The target was YdfQ, a thioredoxin-like protein from Fusobacteriaceae, possibly represented here by a single domain. Its site spanned helices, the edge of a β-sheet and neighbouring loops, and the binder was a 120-residue nanobody.

Target sequence: MELKEVKKGKFSFVYISRDDCSVCHVLLPKLKKLSERYPKADFIGIDLEVVPQAAGEFSVFSIPALIVYSEGKELYRGARFFNMGELEGKLDRYYSAIFD

Starting nanobody: DVQLVESGGGLVQAGGSLGLSCAASGTIFRIYAMGWYRQAPGKQREMVATSDSRGRINYADSAKGRFTISRDNAKNTVYLQMNSLKPEDTAVYYCNYDDLSSGGVIRYYWGQGTQVTVSS

The two are predicted to dock like this:
Amino acid sequence: MELKEVKKGKFSFVYISRDDCSVCHVLLPKLKKLSERYPKADFIGIDLEVVPQAAGEFSVFSIPALIVYSEGKELYRGARFFNMGELEGKLDRYYSAIFD
Amino acid sequence: DVQLVESGGGLVQAGGSLGLSCAASGTIFRIYAMGWYRQAPGKQREMVATSDSRGRINYADSAKGRFTISRDNAKNTVYLQMNSLKPEDTAVYYCNYDDLSSGGVIRYYWGQGTQVTVSS
């Protein structure tokens, strides 16, 4: 899958991280669990050690980053420290609007 | 697409052992990372064991010294060996794995779960 194609799905969570990032390792399981509430969404990860050019493609300057896309349109972007309650509220609204 | 199927659950007496397996079907490219999680009735799903992209293994405190995660890459299968089981280990166990595509994109898959019941 090309990096550009990651943005084109109907509803996608793009988690951008690095393997040497301890905060990234703590956050990932929480996001994996959260993603179960959105079964029609794609949850996609990118490791910047494996794909360094993704930092430019997604305009990511801080990690961990989470970016939400629907059909090429960026709906949400967060980096480093997340308010999980705020994120859940936004995801619930986006998911309902796209699939209801 | 990819389906993960857990197996090996069942009823076991306290102090006993169970081996869980999680097989992936469909087209996968490369297992990047994997893990086992569990959820007891009325509780939140919690991490049990993970193996990251470099093969570093992390266990929940409740599992350390008793559980062992492993993999067979040829079969696209992940295992959890559970020894010295306690009633507190009773839960539905879920596998999760991260599939790294040739383009460097990671996809996350969950299994449907297998019940483990430990009687006293």

All structures and binding effects described here were computed, and none was measured. Residues are numbered sequentially along each chain, not by an antibody scheme.

The site offered acidic residues (D19, D20, D47, E49), a helical stretch (H25, L28, P29, K32) and a strand running through F43, I44 and G45. In the starting model, the binder's CDR1 and CDR2 faced the acidic patch, CDR3 lay along the strand, and framework residues met the helix.

## Variant 1: D52S+N58H

With the starting design as the baseline, D52S+N58H raised predicted affinity. In CDR2, binder D52 had sat near the like-charged target D19, whereas serine hydrogen-bonded to it. Binder N58 had made no steady contact, while histidine hydrogen-bonded to target H25 and the D19 backbone. Relief of charge repulsion plausibly helped, although neither mutation was tested alone. Both were carried forward.

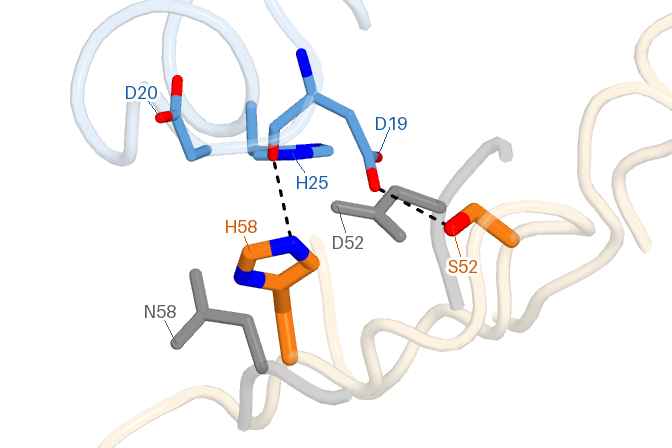
D52S+N58H near target D19, D20 and H25, with the old binder laid onto the new pose (old side chains gray, new ones orange, target residues blue). The close-ups each come from a single predicted structure, whose polar contacts are dashed; the description keeps to bonds found in a majority of the models.

## Variant 2: Y32P+G103A+Y108H

Carrying Y32P+G103A+Y108H, the binder was greatly impaired in predicted binding and could not be placed reliably. In the baseline, its Y32 hydrogen-bonded to target D47, and its Y108 rested against target L28, K32 and the strand. Losing either tyrosine may have been costly, whereas G103 had only grazed the target.

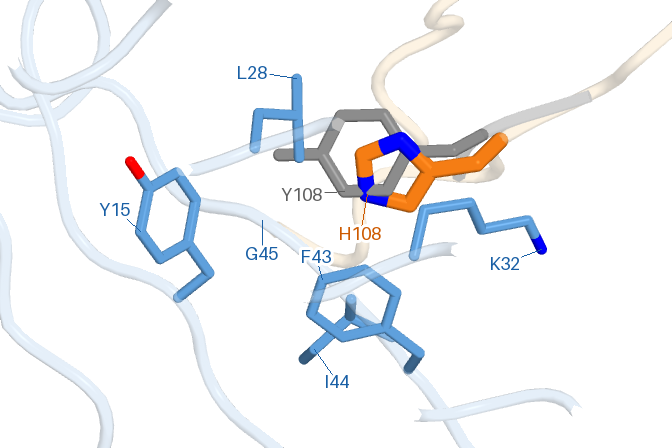
Y108H laid onto the earlier pose, with target Y15, L28, K32, F43, I44 and G45.

## Variant 3: R54K+L100Y+G103S

Checked in silico, R54K+L100Y+G103S looked like a large downgrade. In CDR2, lysine kept the salt bridge to target E49. In CDR3, tyrosine still lay against target V50, and serine reached target E2. These contacts did not explain the loss.

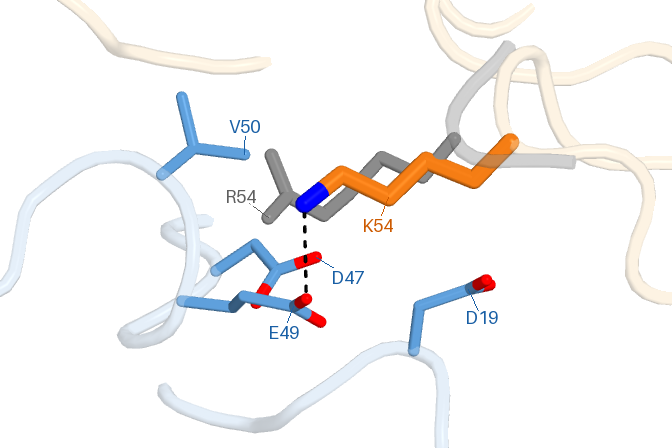
R54K with target D19, D47, E49 and V50.

## Variant 4: S52K+I106Q

For S52K+I106Q, the prediction was a large loss of affinity, with no dependable pose. Binder S52 had hydrogen-bonded to target D19, and I106 in CDR3 had covered target G45 and I46. Lysine may have been too long despite its complementary charge, or glutamine too polar.

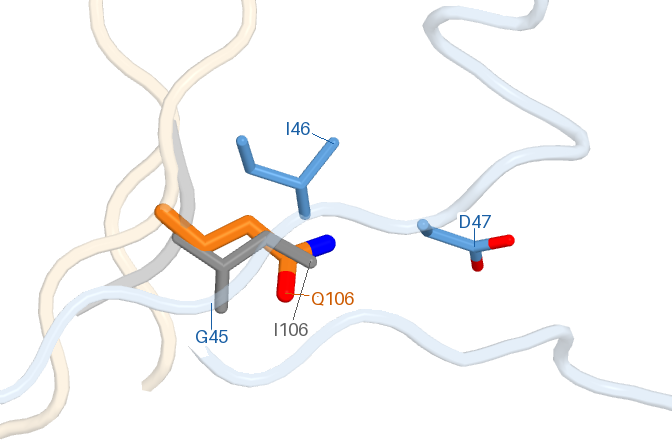
I106Q with target G45, I46 and D47.

## Variant 5: S52N+L100F

S52N+L100F sharply lowered predicted affinity from the baseline and left the pose uncertain. Both mutations enlarged a contacting side chain, one beside target D19 and the other against target V50, so crowding at either was possible.

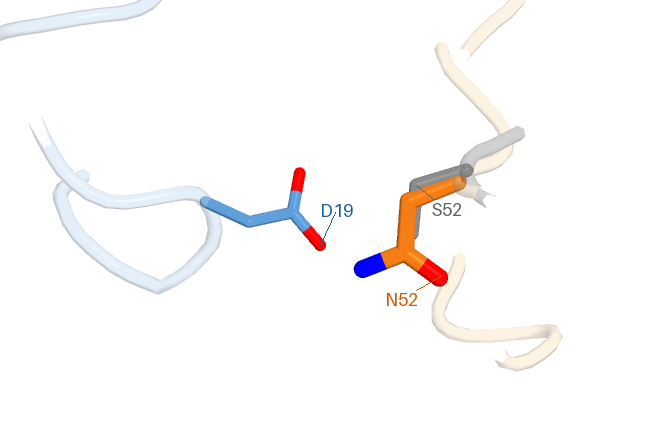
S52N laid onto the earlier pose, with target D19.

## Variant 6: Y32E

With Y32E, modelled binding was weaker than the baseline's. The CDR1 tyrosine had leaned on target D47 and hydrogen-bonded to it, while glutamate merely brushed target V50. The mutation probably both removed a useful contact and brought negative charge to an acidic surface.

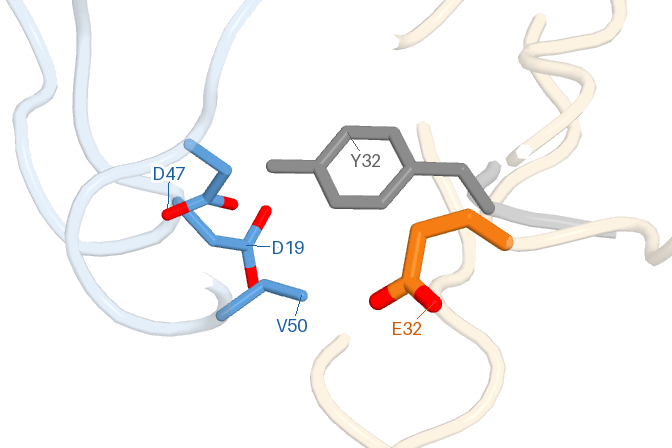
Y32E with target D19, D47 and V50.

## Variant 7: A33R

In silico, A33R looked like an upgrade. The CDR1 alanine had made no steady contact, but arginine formed salt bridges with target D19 and D47 and lay against target H25. Its reach and positive charge apparently outweighed losses elsewhere, including the hydrogen bond from binder H58 to target H25. A33R joined the baseline.

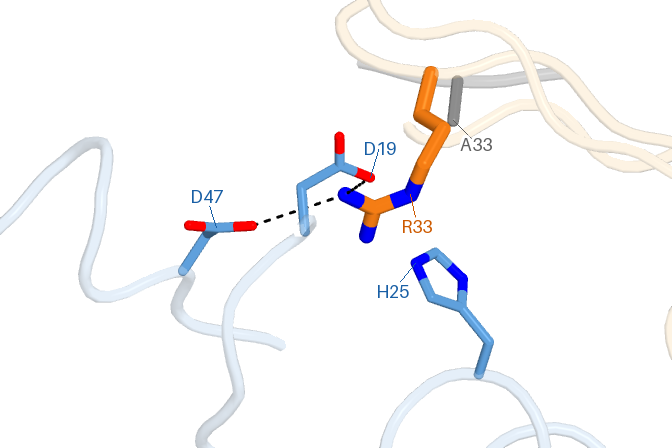
A33R with target D19, H25 and D47.

## Variant 8: I106M

The predicted outcome of I106M was a loss of affinity. Methionine kept the backbone hydrogen bond to target G45 and also reached target D47, while binder Y32 lost its packing against D47. The longer, more flexible side chain may have disturbed its neighbours.

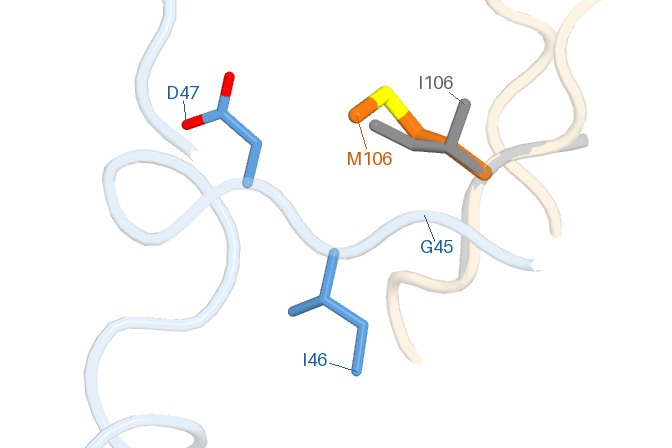
I106M with target G45, I46 and D47.

## Variant 9: Y108D

Against the baseline, Y108D greatly lowered predicted affinity, and no reliable pose emerged. The CDR3 tyrosine had covered target L28, F43 and G45. A short, charged aspartate was presumably a poor match for this nonpolar patch.

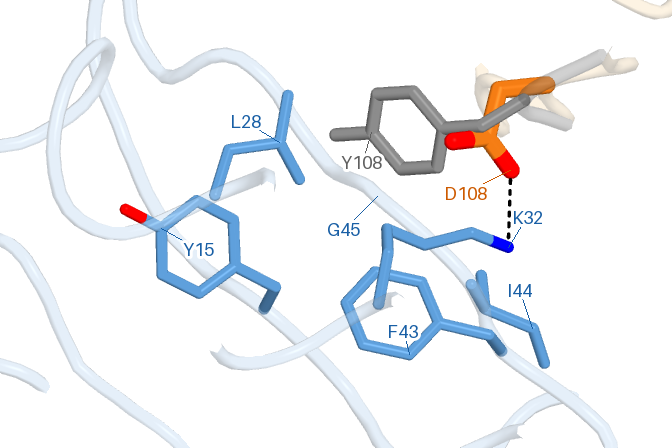
Y108D with target Y15, L28, K32, F43, I44 and G45.

## Variant 10: R56W+I106V+Y108K

Carrying R56W+I106V+Y108K, the binder was severely impaired in computed binding, and its placement was uncertain. Its R56 in CDR2 had formed salt bridges with target D19 and E49, which tryptophan could not replace. The other mutations trimmed a strand-facing side chain and swapped an aromatic ring for a charge. Their shares of the loss could not be separated.

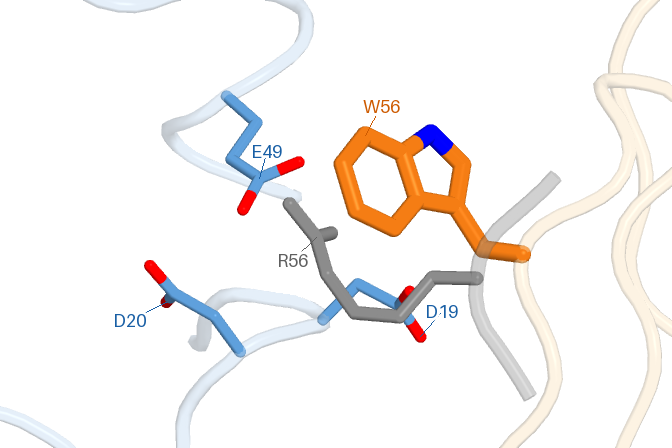
R56W laid onto the earlier pose, with target D19, D20 and E49.

## Variant 11: S101R+Y108F

When modelled, S101R+Y108F looked like a downgrade. Binder S101 had only skimmed target M1, and arginine found no steady partner. Phenylalanine kept the tyrosine's contacts with target L28, F43 and G45, leaving it unclear whether the missing hydroxyl or the added arginine mattered.

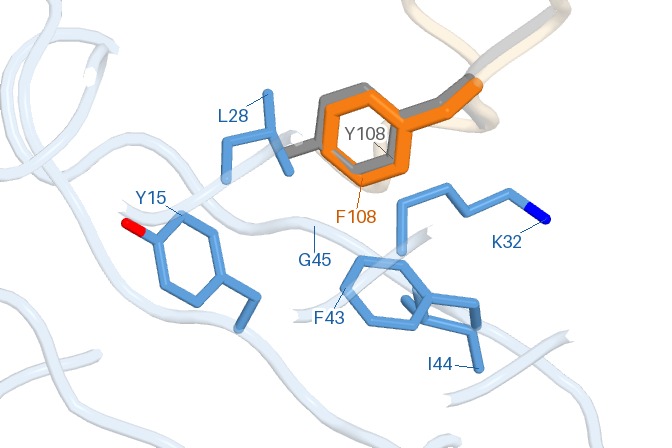
Y108F with target Y15, L28, K32, F43, I44 and G45.

## Variant 12: Y32N+I106T

Y32N+I106T gave a large predicted loss of affinity. Threonine preserved the backbone pairing with target G45, but asparagine lost the tyrosine's hydrogen bond to target D47. Binder R33 also lost its salt bridges to target D19 and D47, suggesting that one or both replaced residues had helped position it.

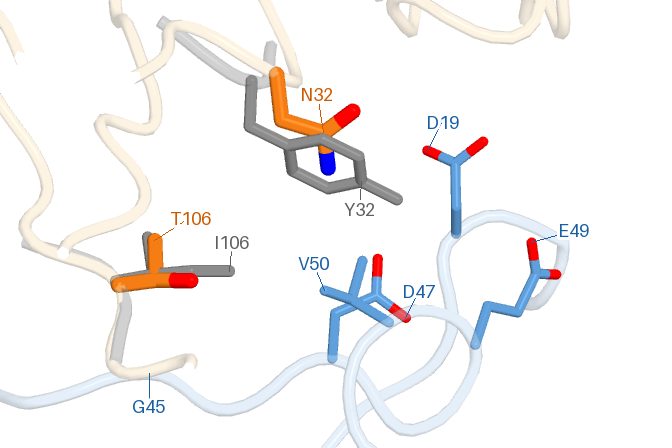
Y32N+I106T with target D19, G45, D47, E49 and V50.

## Variant 13: S52Y+S101T+G103S

S52Y+S101T+G103S took predicted affinity far below the baseline and yielded no trustworthy pose. Binder S101 and G103 had made only glancing contacts, whereas S52 had hydrogen-bonded to target D19. A bulky ring there was a plausible cause, though not an isolated one.

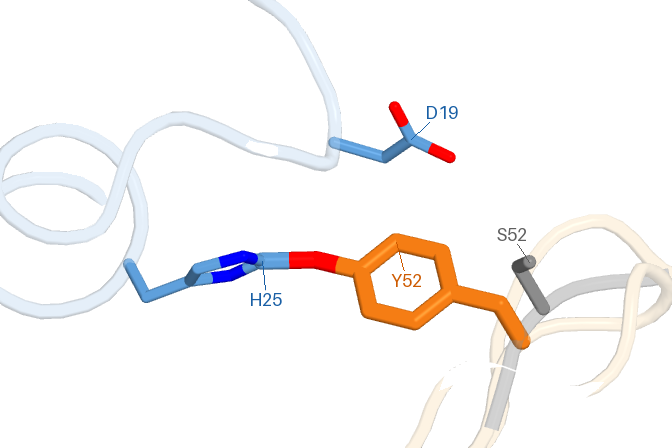
S52Y with target D19 and H25.

## Variant 14: I106R

With I106R, the binder was expected to bind far more weakly than the baseline and could not be confidently positioned. Isoleucine had sat against target G45, where the two backbones paired. Arginine probably fitted this close approach poorly, even with acidic residues nearby.

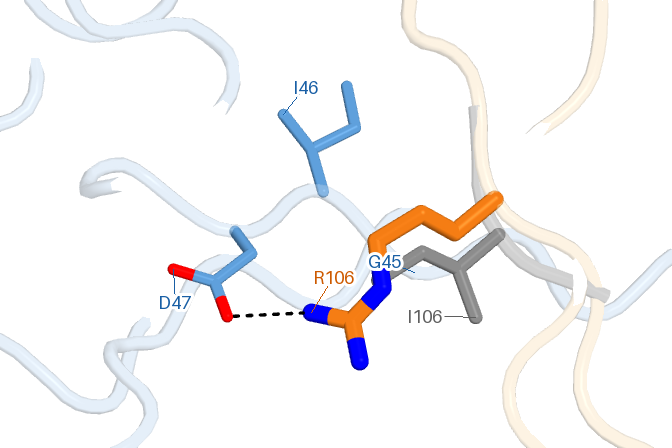
I106R with target G45, I46 and D47.

## Variant 15: Y32G+S52D

Checked computationally, Y32G+S52D looked like a major downgrade, with the pose unresolved. Glycine removed the ring that had contacted target D47 and V50, and aspartate returned negative charge to the position facing target D19. Both could have contributed.

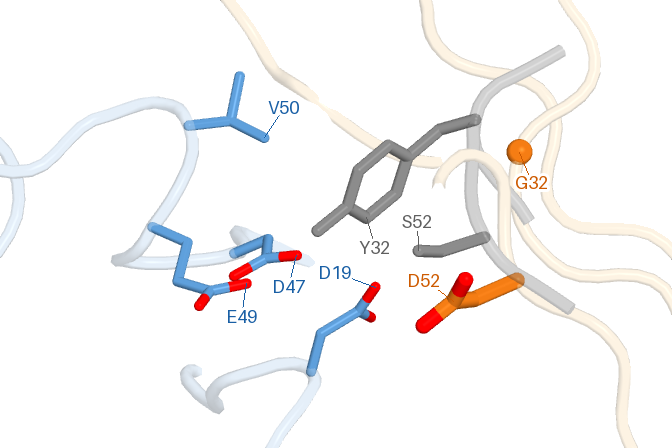
Y32G+S52D with target D19, D47, E49 and V50.

## Variant 16: F29G+I31V+H58N

For F29G+I31V+H58N, the prediction was a large gain of affinity. Binder H58 had touched target D19 and H25, and the restored asparagine hydrogen-bonded to H25. Positions 29 and 31 in CDR1 had no steady target contact before or after, so any effect was probably indirect, perhaps through loop shape.

Packing also shifted, with binder M47, I106 and W110 newly meeting target H25, D47 and L28, respectively. No single mutation could be credited, and all three were carried forward.

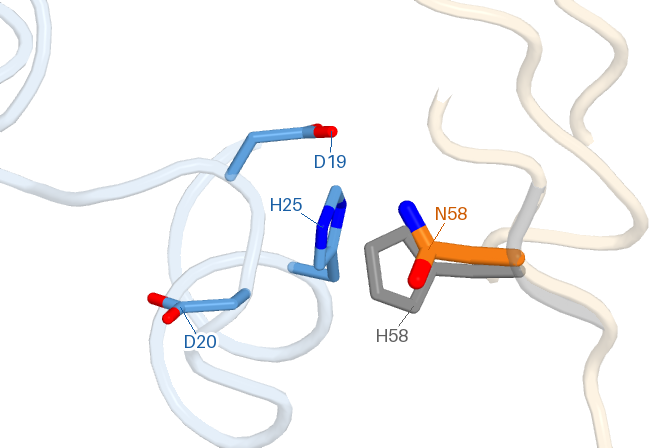
H58N with target D19, D20 and H25.

## Variant 17: S102N

S102N kept predicted affinity at about the baseline. Neither side chain at this CDR3 position engaged the target steadily, and the mutation was not retained.

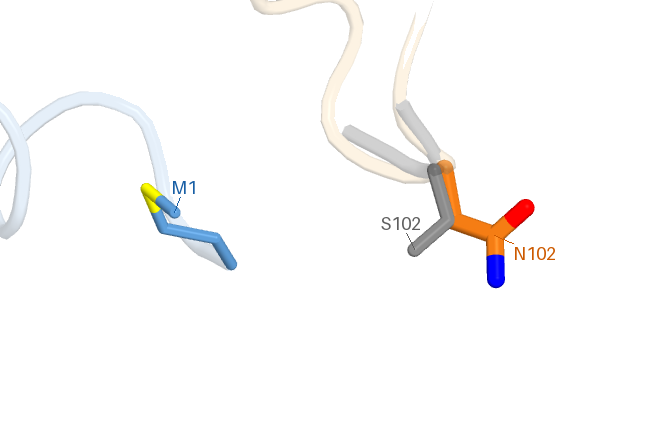
S102N with target M1.

## The resulting design

Variant 16 was the best overall, differing from the start by F29G+I31V+A33R+D52S. Its predicted binding was far better than the starting design's, and its interface was modelled with confidence.

Final sequence: DVQLVESGGGLVQAGGSLGLSCAASGTIGRVYRMGWYRQAPGKQREMVATSSSRGRINYADSAKGRFTISRDNAKNTVYLQMNSLKPEDTAVYYCNYDDLSSGGVIRYYWGQGTQVTVSS

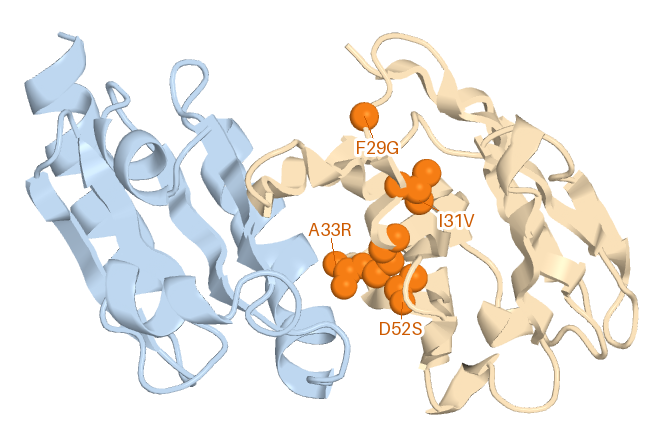
The final complex, with the target pale blue, the binder pale orange and side chains that differ from the start as orange spheres.

## What this target wanted

At the acidic patch, the predictions favored positive charges and hydrogen-bond donors. Binder R33 and R56 paired with target D19, R56 also reached target E49, and Y32 hydrogen-bonded to target D47. A small, neutral serine suited binder position 52: every variant replacing it fared far worse, although each carried other mutations. The best design met target H25 with N58, but asparagine and histidine were never compared in isolation.

Along the target's strand and helix, the predictions favored isoleucine at binder position 106, with its backbone paired to target G45, and tyrosine at 108, over target L28 and F43. No variant replacing either matched its baseline.

The predictions disfavored acidic side chains facing the acidic patch, loss of the ring at binder position 32, long side chains at 106 and charge at 106 or 108. Added positive charge appeared useful only where it fitted and reached a partner, as at position 33.